# Mutating a helical minibinder against an Aureibaculum STAS/SEC14 protein

The target is a STAS/SEC14 domain-containing protein from Aureibaculum.

Target sequence: MEIKFSIEPEFLEVQLNGSFTQDAFVDFLRLLGKKDSENIYIDASKLQNTNLTYQERFDIVNVSLANLNFAAKIAIVWPKRDINHFIIDNMQRHGHAIQIFSEINKAKSWLLKK

Starting binder sequence: SKEQIDAVEAEIKPRQDRFYDLMQQYEAAKGAGEVAAEQALQQQLQELEKELQRLSAELAELLEEYEAEQRQ

A model of the two together, with the target as the first chain:
């Protein structure tokens, strides 16, 4: 899995390319937790192997809760067929402003609303 | 149909909540060295994973059919 950060005027942009692996995604979450950005846009629309098991999803929730800043608003674009709200629902239960989308325009529009 | 999508989503949500709860119990049992509880929870989680994967595949098919109808 390849990770590219770009600083844009209104958000930190993240591109995830290649294939999902649990270890690489956990490392990505730890790195993301060190960023100071208030608005974070993650484009995983081209990421492969994105139909995660529920054990993988649970582990991602735990790592995200341990590392991500409550002040960060996060929009993530995920491959449409593999979208599942398990992670998002559990993150939101703990007060995180995070949402998943199938479309780039909807993700950016949501992210930039107050 | 929209009713079929709603019905499958209604099956998924409580099973997702149960999966989360069982995983927390599993990690607690593993951390406490409770081998019998850990193994029993692992078996329950494996069965629930299979059920959730089946429901997720069914939902994906229903959503594809619904979206194809909307494009006509």
């Amino acid at each position: 899995m390849e990770i590219k950060f770009s600083i844009e005027p209104e958000f930190l942009e993240v591109q995830l390319n290649g294939s999902f692996t649990q270890d690489a995604f956990v490392d990505f979450l730890r790195l993301l937790g060190k960023k100071d950005s208030e608005n974070i846009y993650i484009d995983a629309s081209k990421l492969q192997n994105t139909n995660l098991t529920y054990q993988e999803r649970f582990d991602i929730v735990n790592v995200s809760l341990a590392n991500l800043n409550f002040a960060a608003k996060i929009a993530i674009v995920w491959p449409k067929r593999d979208i599942n709200h398990f992670i998002i629902d559990n993150m939101q239960r703990h007060g995180h402003a995070i949402q998943i989308f199938s479309e780039i325009n909807k993700a950016k529009s949501w992210l930039l609303k107050k | 149909s929209k009713e079929q999508i709603d019905a499958v989503e209604a099956e998924i949500k409580p099973r997702q909540d149960r999966f989360y709860d069982l995983m927390q119990q599993y990690e607690a049992a593993k951390g406490a060295g409770e081998v019998a509880a850990e193994q029993a929870l692992q078996q329950q989680l494996q069965e629930l994973e299979k059920e959730l994967q089946r429901l997720s595949a069914e939902l994906a098919e229903l959503l594809e059919e619904y979206e194809a109808e909307q494009r006509q």

All structures and binding effects described here are predicted by computation, and none has been measured in a laboratory.

## The binder's two helices around target Y54 and F58

Introduce Y20→L, E49→Q and S56→N into the starting binder, and what you get is a large decline in predicted binding. Originally, Y20 on the binder's first helix lies against target F58, V61, F86 and N90. On the second helix, E49 rests on target T53 and Y54 and hydrogen-bonds to the backbone of Y54 and Q55, while S56 only grazes target Y54 and N84. The variant cannot be placed reliably on the target, so its contacts are unknown, and no single mutation can be blamed.

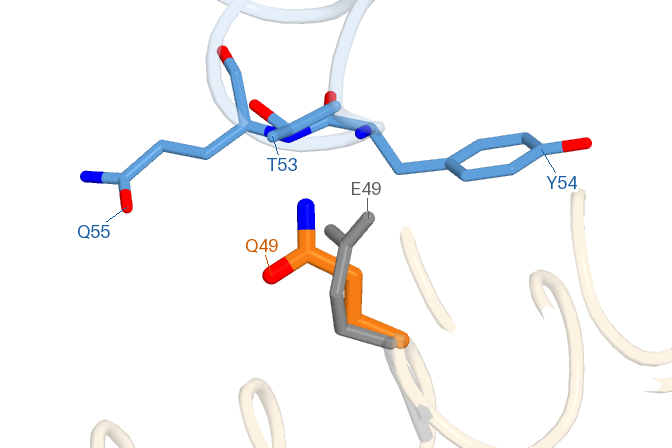
E49→Q is overlaid on the earlier design's pose beside target T53, Y54 and Q55, with the old side chain gray, the new one orange and target residues blue. Throughout, dashed lines are the polar contacts of just the one model drawn; only those that persist from model to model count as bonds in the text.

L52→N is predicted to weaken binding greatly. Binder L52, on the second helix, sits against the ring of target Y54. Asparagine is polar and probably makes a poor cover for that ring, although there is no dependable model of the new complex to show this.

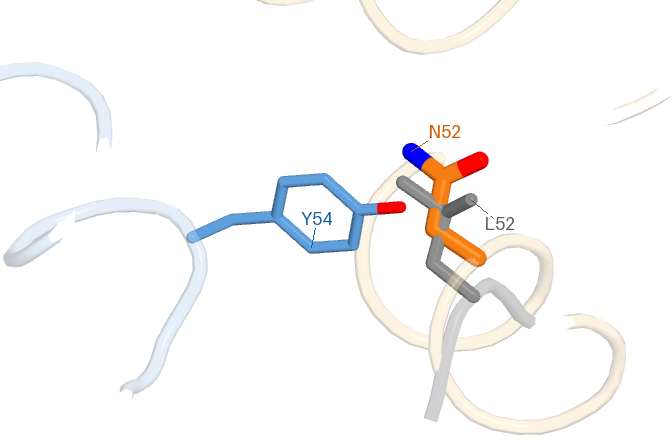
Binder L52→N is shown beside target Y54.

In terms of predicted binding, E49→Y is a long step backward from the current lead, still the starting design. No clear binding arrangement emerges. A bulky ring may be unable to fit where glutamate reaches the backbone of target Y54 and Q55.

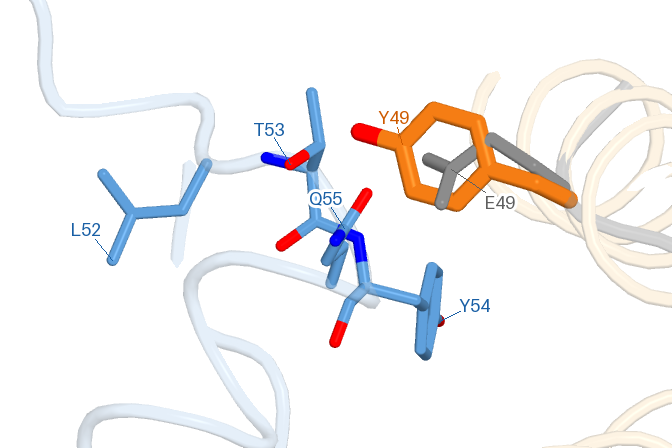
E49→Y is overlaid on the earlier pose near target L52, T53, Y54 and Q55.

Combine F19→H, Y20→F and L52→M, and computed binding falls steeply. In the lead, F19 on the first helix touches target Y54 and Q55, joining binder L52 around Y54. The mutations make one ring more polar, strip the hydroxyl from another and replace a branched side chain with a flexible one. With the variant's placement uncertain, any of these could be responsible.

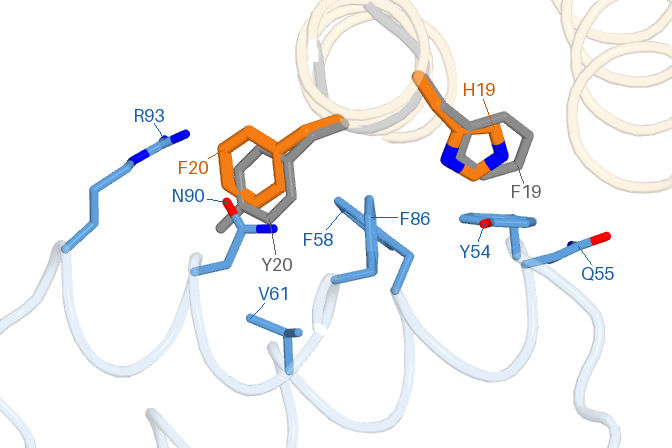
Y20→F and F19→H are overlaid on the earlier pose among target residues including Y54, Q55, F58 and F86.

F19→V with Y20→H sharply weakens modelled binding and yields no trustworthy complex. Valine has less reach than phenylalanine, and histidine is smaller and more polar than tyrosine. Together they plausibly cover less of the aromatic surface formed by target Y54, F58 and F86.

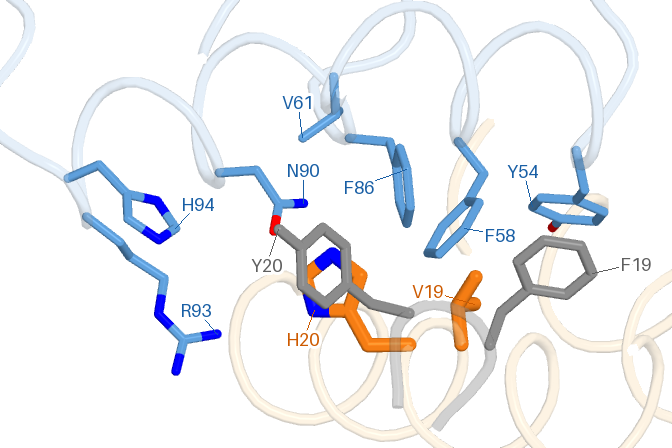
Y20→H and F19→V appear with target residues including Y54, F58, F86 and N90.

## Polar contacts with target N84 and Y54

For predicted binding, S56→Q is an improvement over the current lead. Where serine hardly reached the target from the second helix, glutamine hydrogen-bonds to target Y54 and N84 and also lies against Y54. Its extra length seems to bring a polar group within range of both partners. Elsewhere, binder A60 meets target R81, and binder E49 loses its bond to the backbone of target Q55. This variant becomes the lead.

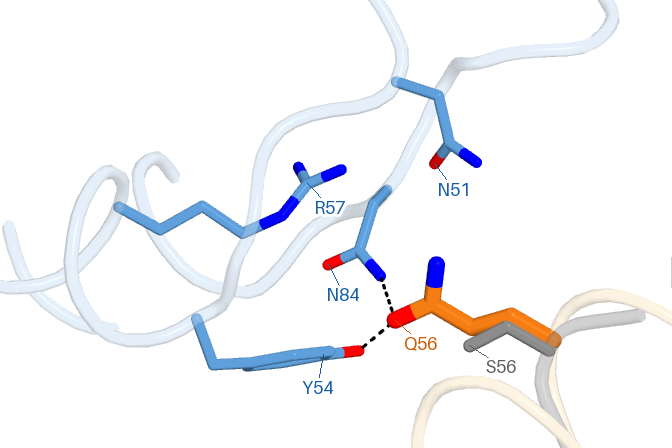
S56→Q is shown with target N51, Y54, R57 and N84.

Add E49→N to this lead, and predicted binding declines. Asparagine keeps the hydrogen bond to the backbone of target Y54 but gives up glutamate's close fit against T53 and Y54, perhaps because it is shorter. Binder Q56 also stops resting on target Y54. In this setting, the backbone bond alone appears insufficient.

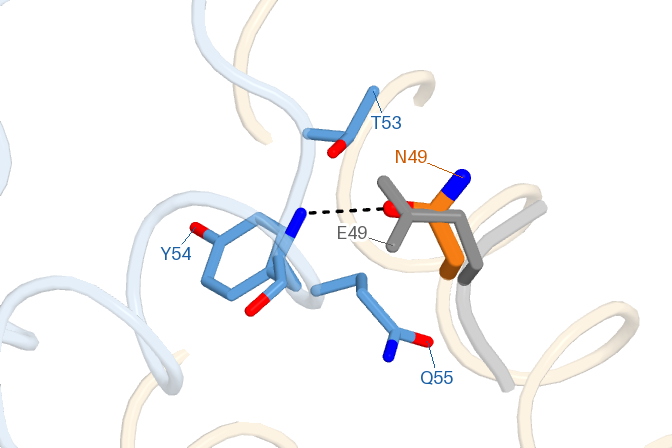
E49→N is shown beside target T53, Y54 and Q55.

L45→M together with E49→N is expected to weaken binding severely. Binder L45, on the second helix, has no lasting contact with the target, yet the pair fares worse than E49→N alone. The variant has no reliable bound structure, and the contacts do not explain the extra loss.

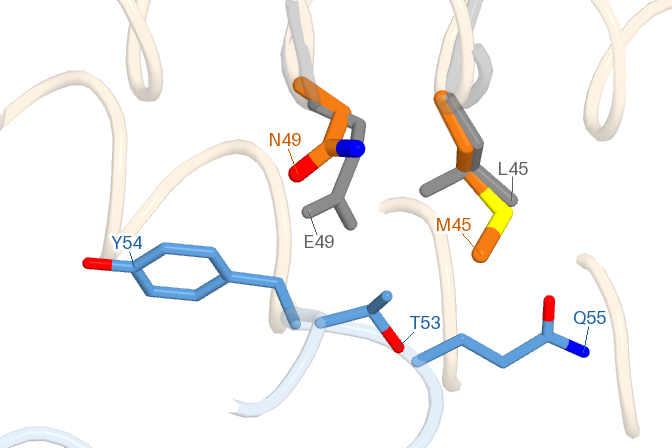
E49→N and L45→M are overlaid on the earlier pose with target T53, Y54 and Q55.

In computed binding, Y26→R with E49→N is a step backward from the current lead. Y26 on the binder's first helix makes no consistent target contact, and arginine there merely brushes target Q55. Binder N49 again holds only the backbone bond to target Y54. Binder E27 is no longer close to the similarly charged target D59, but any relief is apparently too small to compensate.

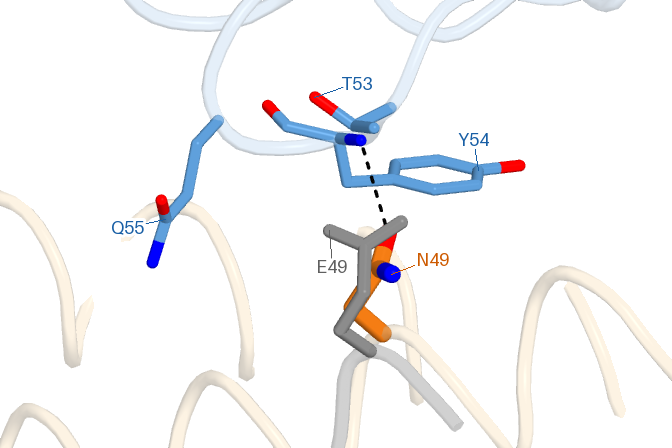
The E49→N mutation of this variant appears with target T53, Y54 and Q55.

## Nonpolar contacts from the target's N51 loop to F58

Introduce M23→G, E27→L and Q53→M, and the result is an improvement in predicted binding. On the first helix, G23 gives up most of methionine's contact with target F58, while L27 stays against F58 and removes a negative charge near target D59. On the second, M53 trades a hydrogen bond to the backbone of target L52 for contact with target Y54.

Other binder residues gain too: F19 reaches target F58, Q24 hydrogen-bonds to target N62, and E49 recovers its bond to the backbone of target Q55. Less repulsion and more nonpolar cover for Y54 are both plausible causes, but none of the mutations is tested alone. All three join Q56 in the new lead.

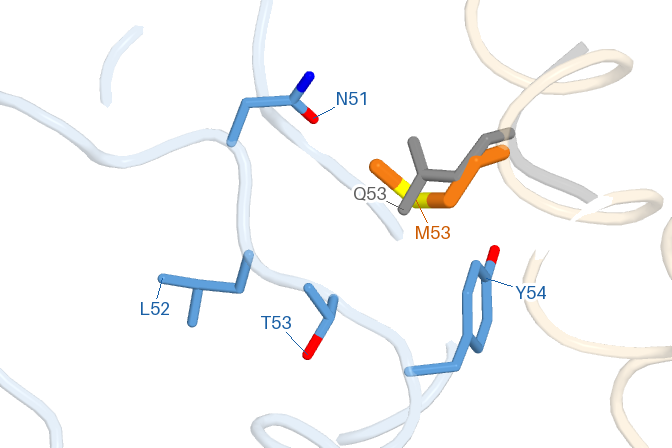
Q53→M is shown with target N51, L52, T53 and Y54.

F19→V greatly weakens predicted binding. In the current lead, binder F19 touches target Y54, Q55, F58 and F86, spanning the aromatic patch. The valine variant finds no convincing placement, which suggests that a small hydrophobic side chain cannot stand in for the broad ring.

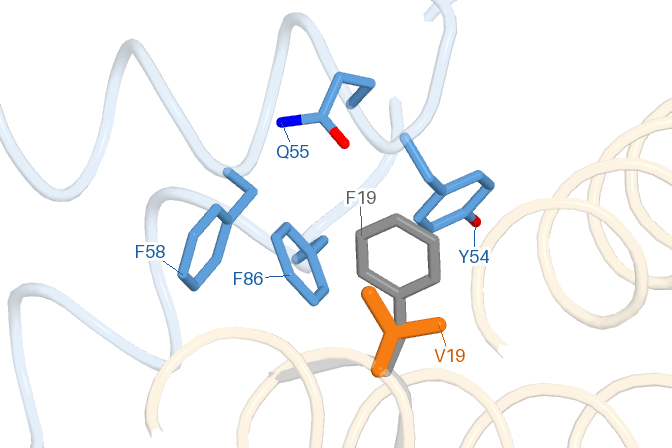
F19→V is overlaid on the earlier pose among target Y54, Q55, F58 and F86.

As for modelled binding, the combination of F19→Q, L27→I and E64→Q is a major setback. It removes the ring at binder position 19, changes the branching next to target F58, and neutralizes the second-helix glutamate that forms a salt bridge with target R81. The new contacts cannot be determined. The previous variant makes loss of F19 a likely contributor, though the other changes may matter too.

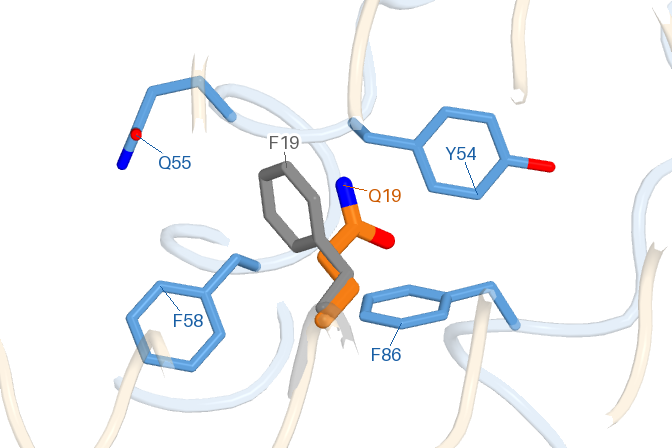
F19→Q is overlaid on the earlier pose with target Y54, Q55, F58 and F86.

Put L52→E into the binder, and predicted binding drops steeply, leaving no well-defined complex. Glutamate places a charge where leucine lay against target Y54. Taken with the asparagine result, this suggests that the position needs a nonpolar side chain.

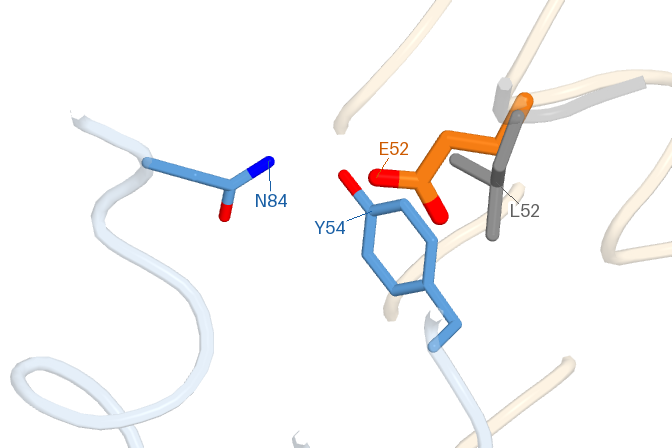
Binder L52→E is overlaid on the earlier pose near target Y54 and N84.

## Around target F86 and the nearby charges

Y20→I with E67→Q is predicted to weaken binding by a wide margin. The lead's Y20 rests on target F58, F86 and N90, and its E67, late in the second helix, forms a salt bridge with target K80. The variant removes both the ring and the charge, and how it would sit on the target is unresolved.

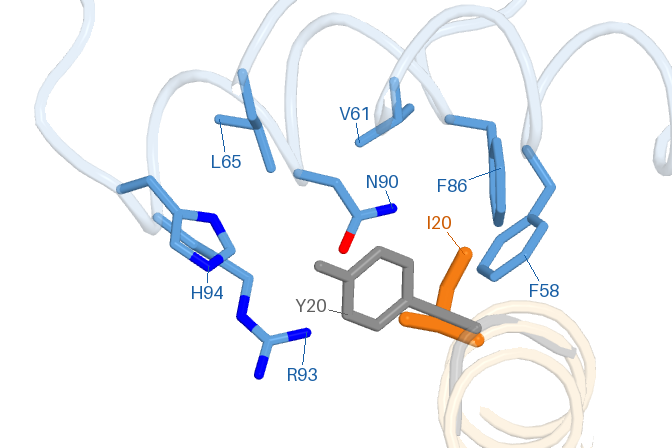
Y20→I is overlaid on the earlier pose among target residues including F58, F86 and N90.

In terms of predicted binding, Q16→D is neither a clear gain nor a clear loss relative to the current lead. Aspartate at this first-helix position keeps glutamine's hydrogen bond to target Y54 and its contacts with Y54 and F86. It also brings a negative charge near target D89, while binder K13 loses its salt bridge to D89 and binder Q56 its hydrogen bond to target N84. The preserved contacts may matter more than the lost ones. The lead keeps Q16.

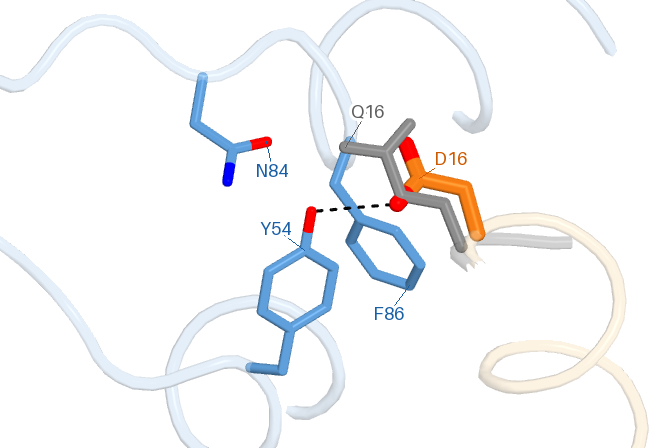
Q16→D is shown with target Y54, N84 and F86.

Introduce Q16→D and E49→N together, and what you get is better predicted binding. Binder D16 behaves as before, with the same losses at K13 and Q56. Binder N49 bonds to the backbone of target Y54 and this time also nestles against Y54 and Q55. Binder E61 gains a salt bridge with target R81, while binder Q24 loses its bond to target N62.

Q16→D alone made little difference, and E49→N hurt an earlier lead, so the effect seems to depend on context. D16, or the changes at positions 23, 27 and 53, may let the shorter asparagine sit closer, but E49→N is not tested alone on this background. Both mutations are carried forward.

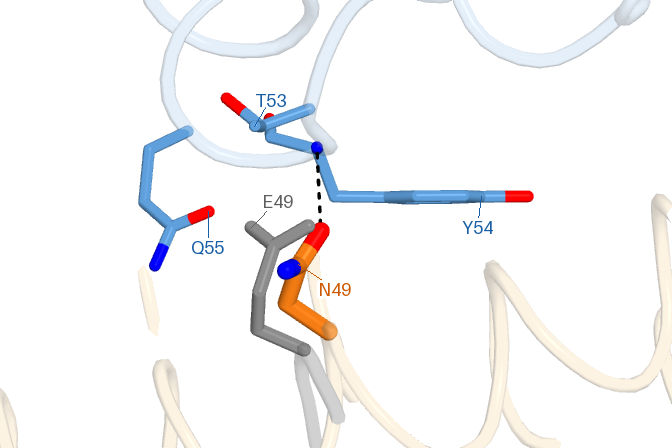
E49→N appears beside target T53, Y54 and Q55.

Y20→I on its own weakens computed binding. Isoleucine still touches target F58, F86 and N90, but binder D16 no longer rests on target Y54, and binder E61 loses its salt bridge to target R81. Binder Q56 gains contact with Y54 and D16 is no longer near target D89, evidently without making up the difference. Tyrosine's larger, flat ring may seat the binder better, and the lead retains it.

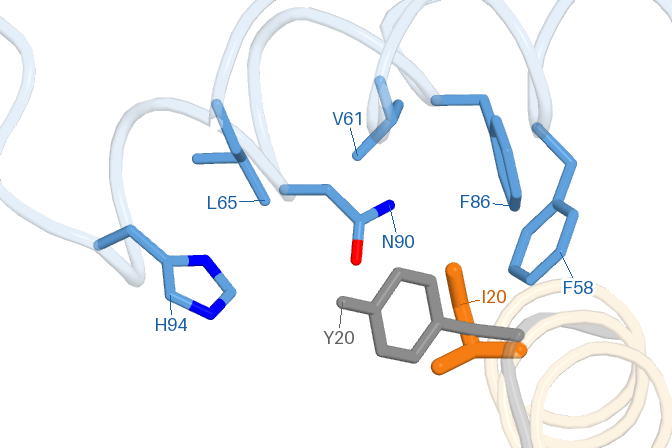
Y20→I is shown among target F58, V61, L65, F86, N90 and H94.

## The whole interface

The best design carries Q16→D, M23→G, E27→L, E49→N, Q53→M and S56→Q. It is predicted to bind far better than the starting design, and its interface is modelled with confidence.

Final binder sequence: SKEQIDAVEAEIKPRDDRFYDLGQQYLAAKGAGEVAAEQALQQQLQELNKELMRLQAELAELLEEYEAEQRQ

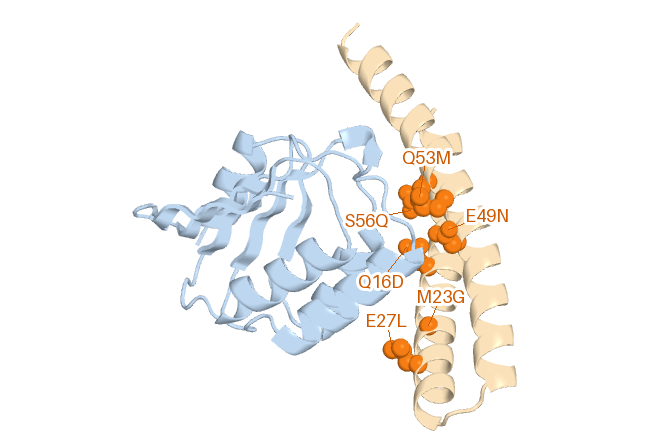
The final complex is shown with the target pale blue, the binder pale orange and side chains that differ from the start as orange spheres.

The predictions favor a binder that covers target Y54, F58 and F86 with well-fitted hydrophobic side chains. The clearest cases are phenylalanine at binder position 19, tyrosine at 20 and leucine at 52. Nonpolar L27 and M53 extend that cover, with M53 reaching the target loop from N51 to T53, although they are supported only as a group with G23.

Around this core, the predictions favor hydrogen bonds to target Y54. These come from glutamine at binder position 56, glutamine or aspartate at 16, and a backbone partner at 49, either glutamate or, in the final surroundings, asparagine. At the edge, binder E61 and E64 pair with target R81, and E67 with target K80, though no variant isolates the value of these salt bridges.

The changes to avoid, by these predictions, are smaller side chains at 19 or 20, polar or charged ones at 52, and a bulky ring at 49. Shortening position 49 is favored only in a setting where the side chain still lies snugly against the target as well as bonding to its backbone.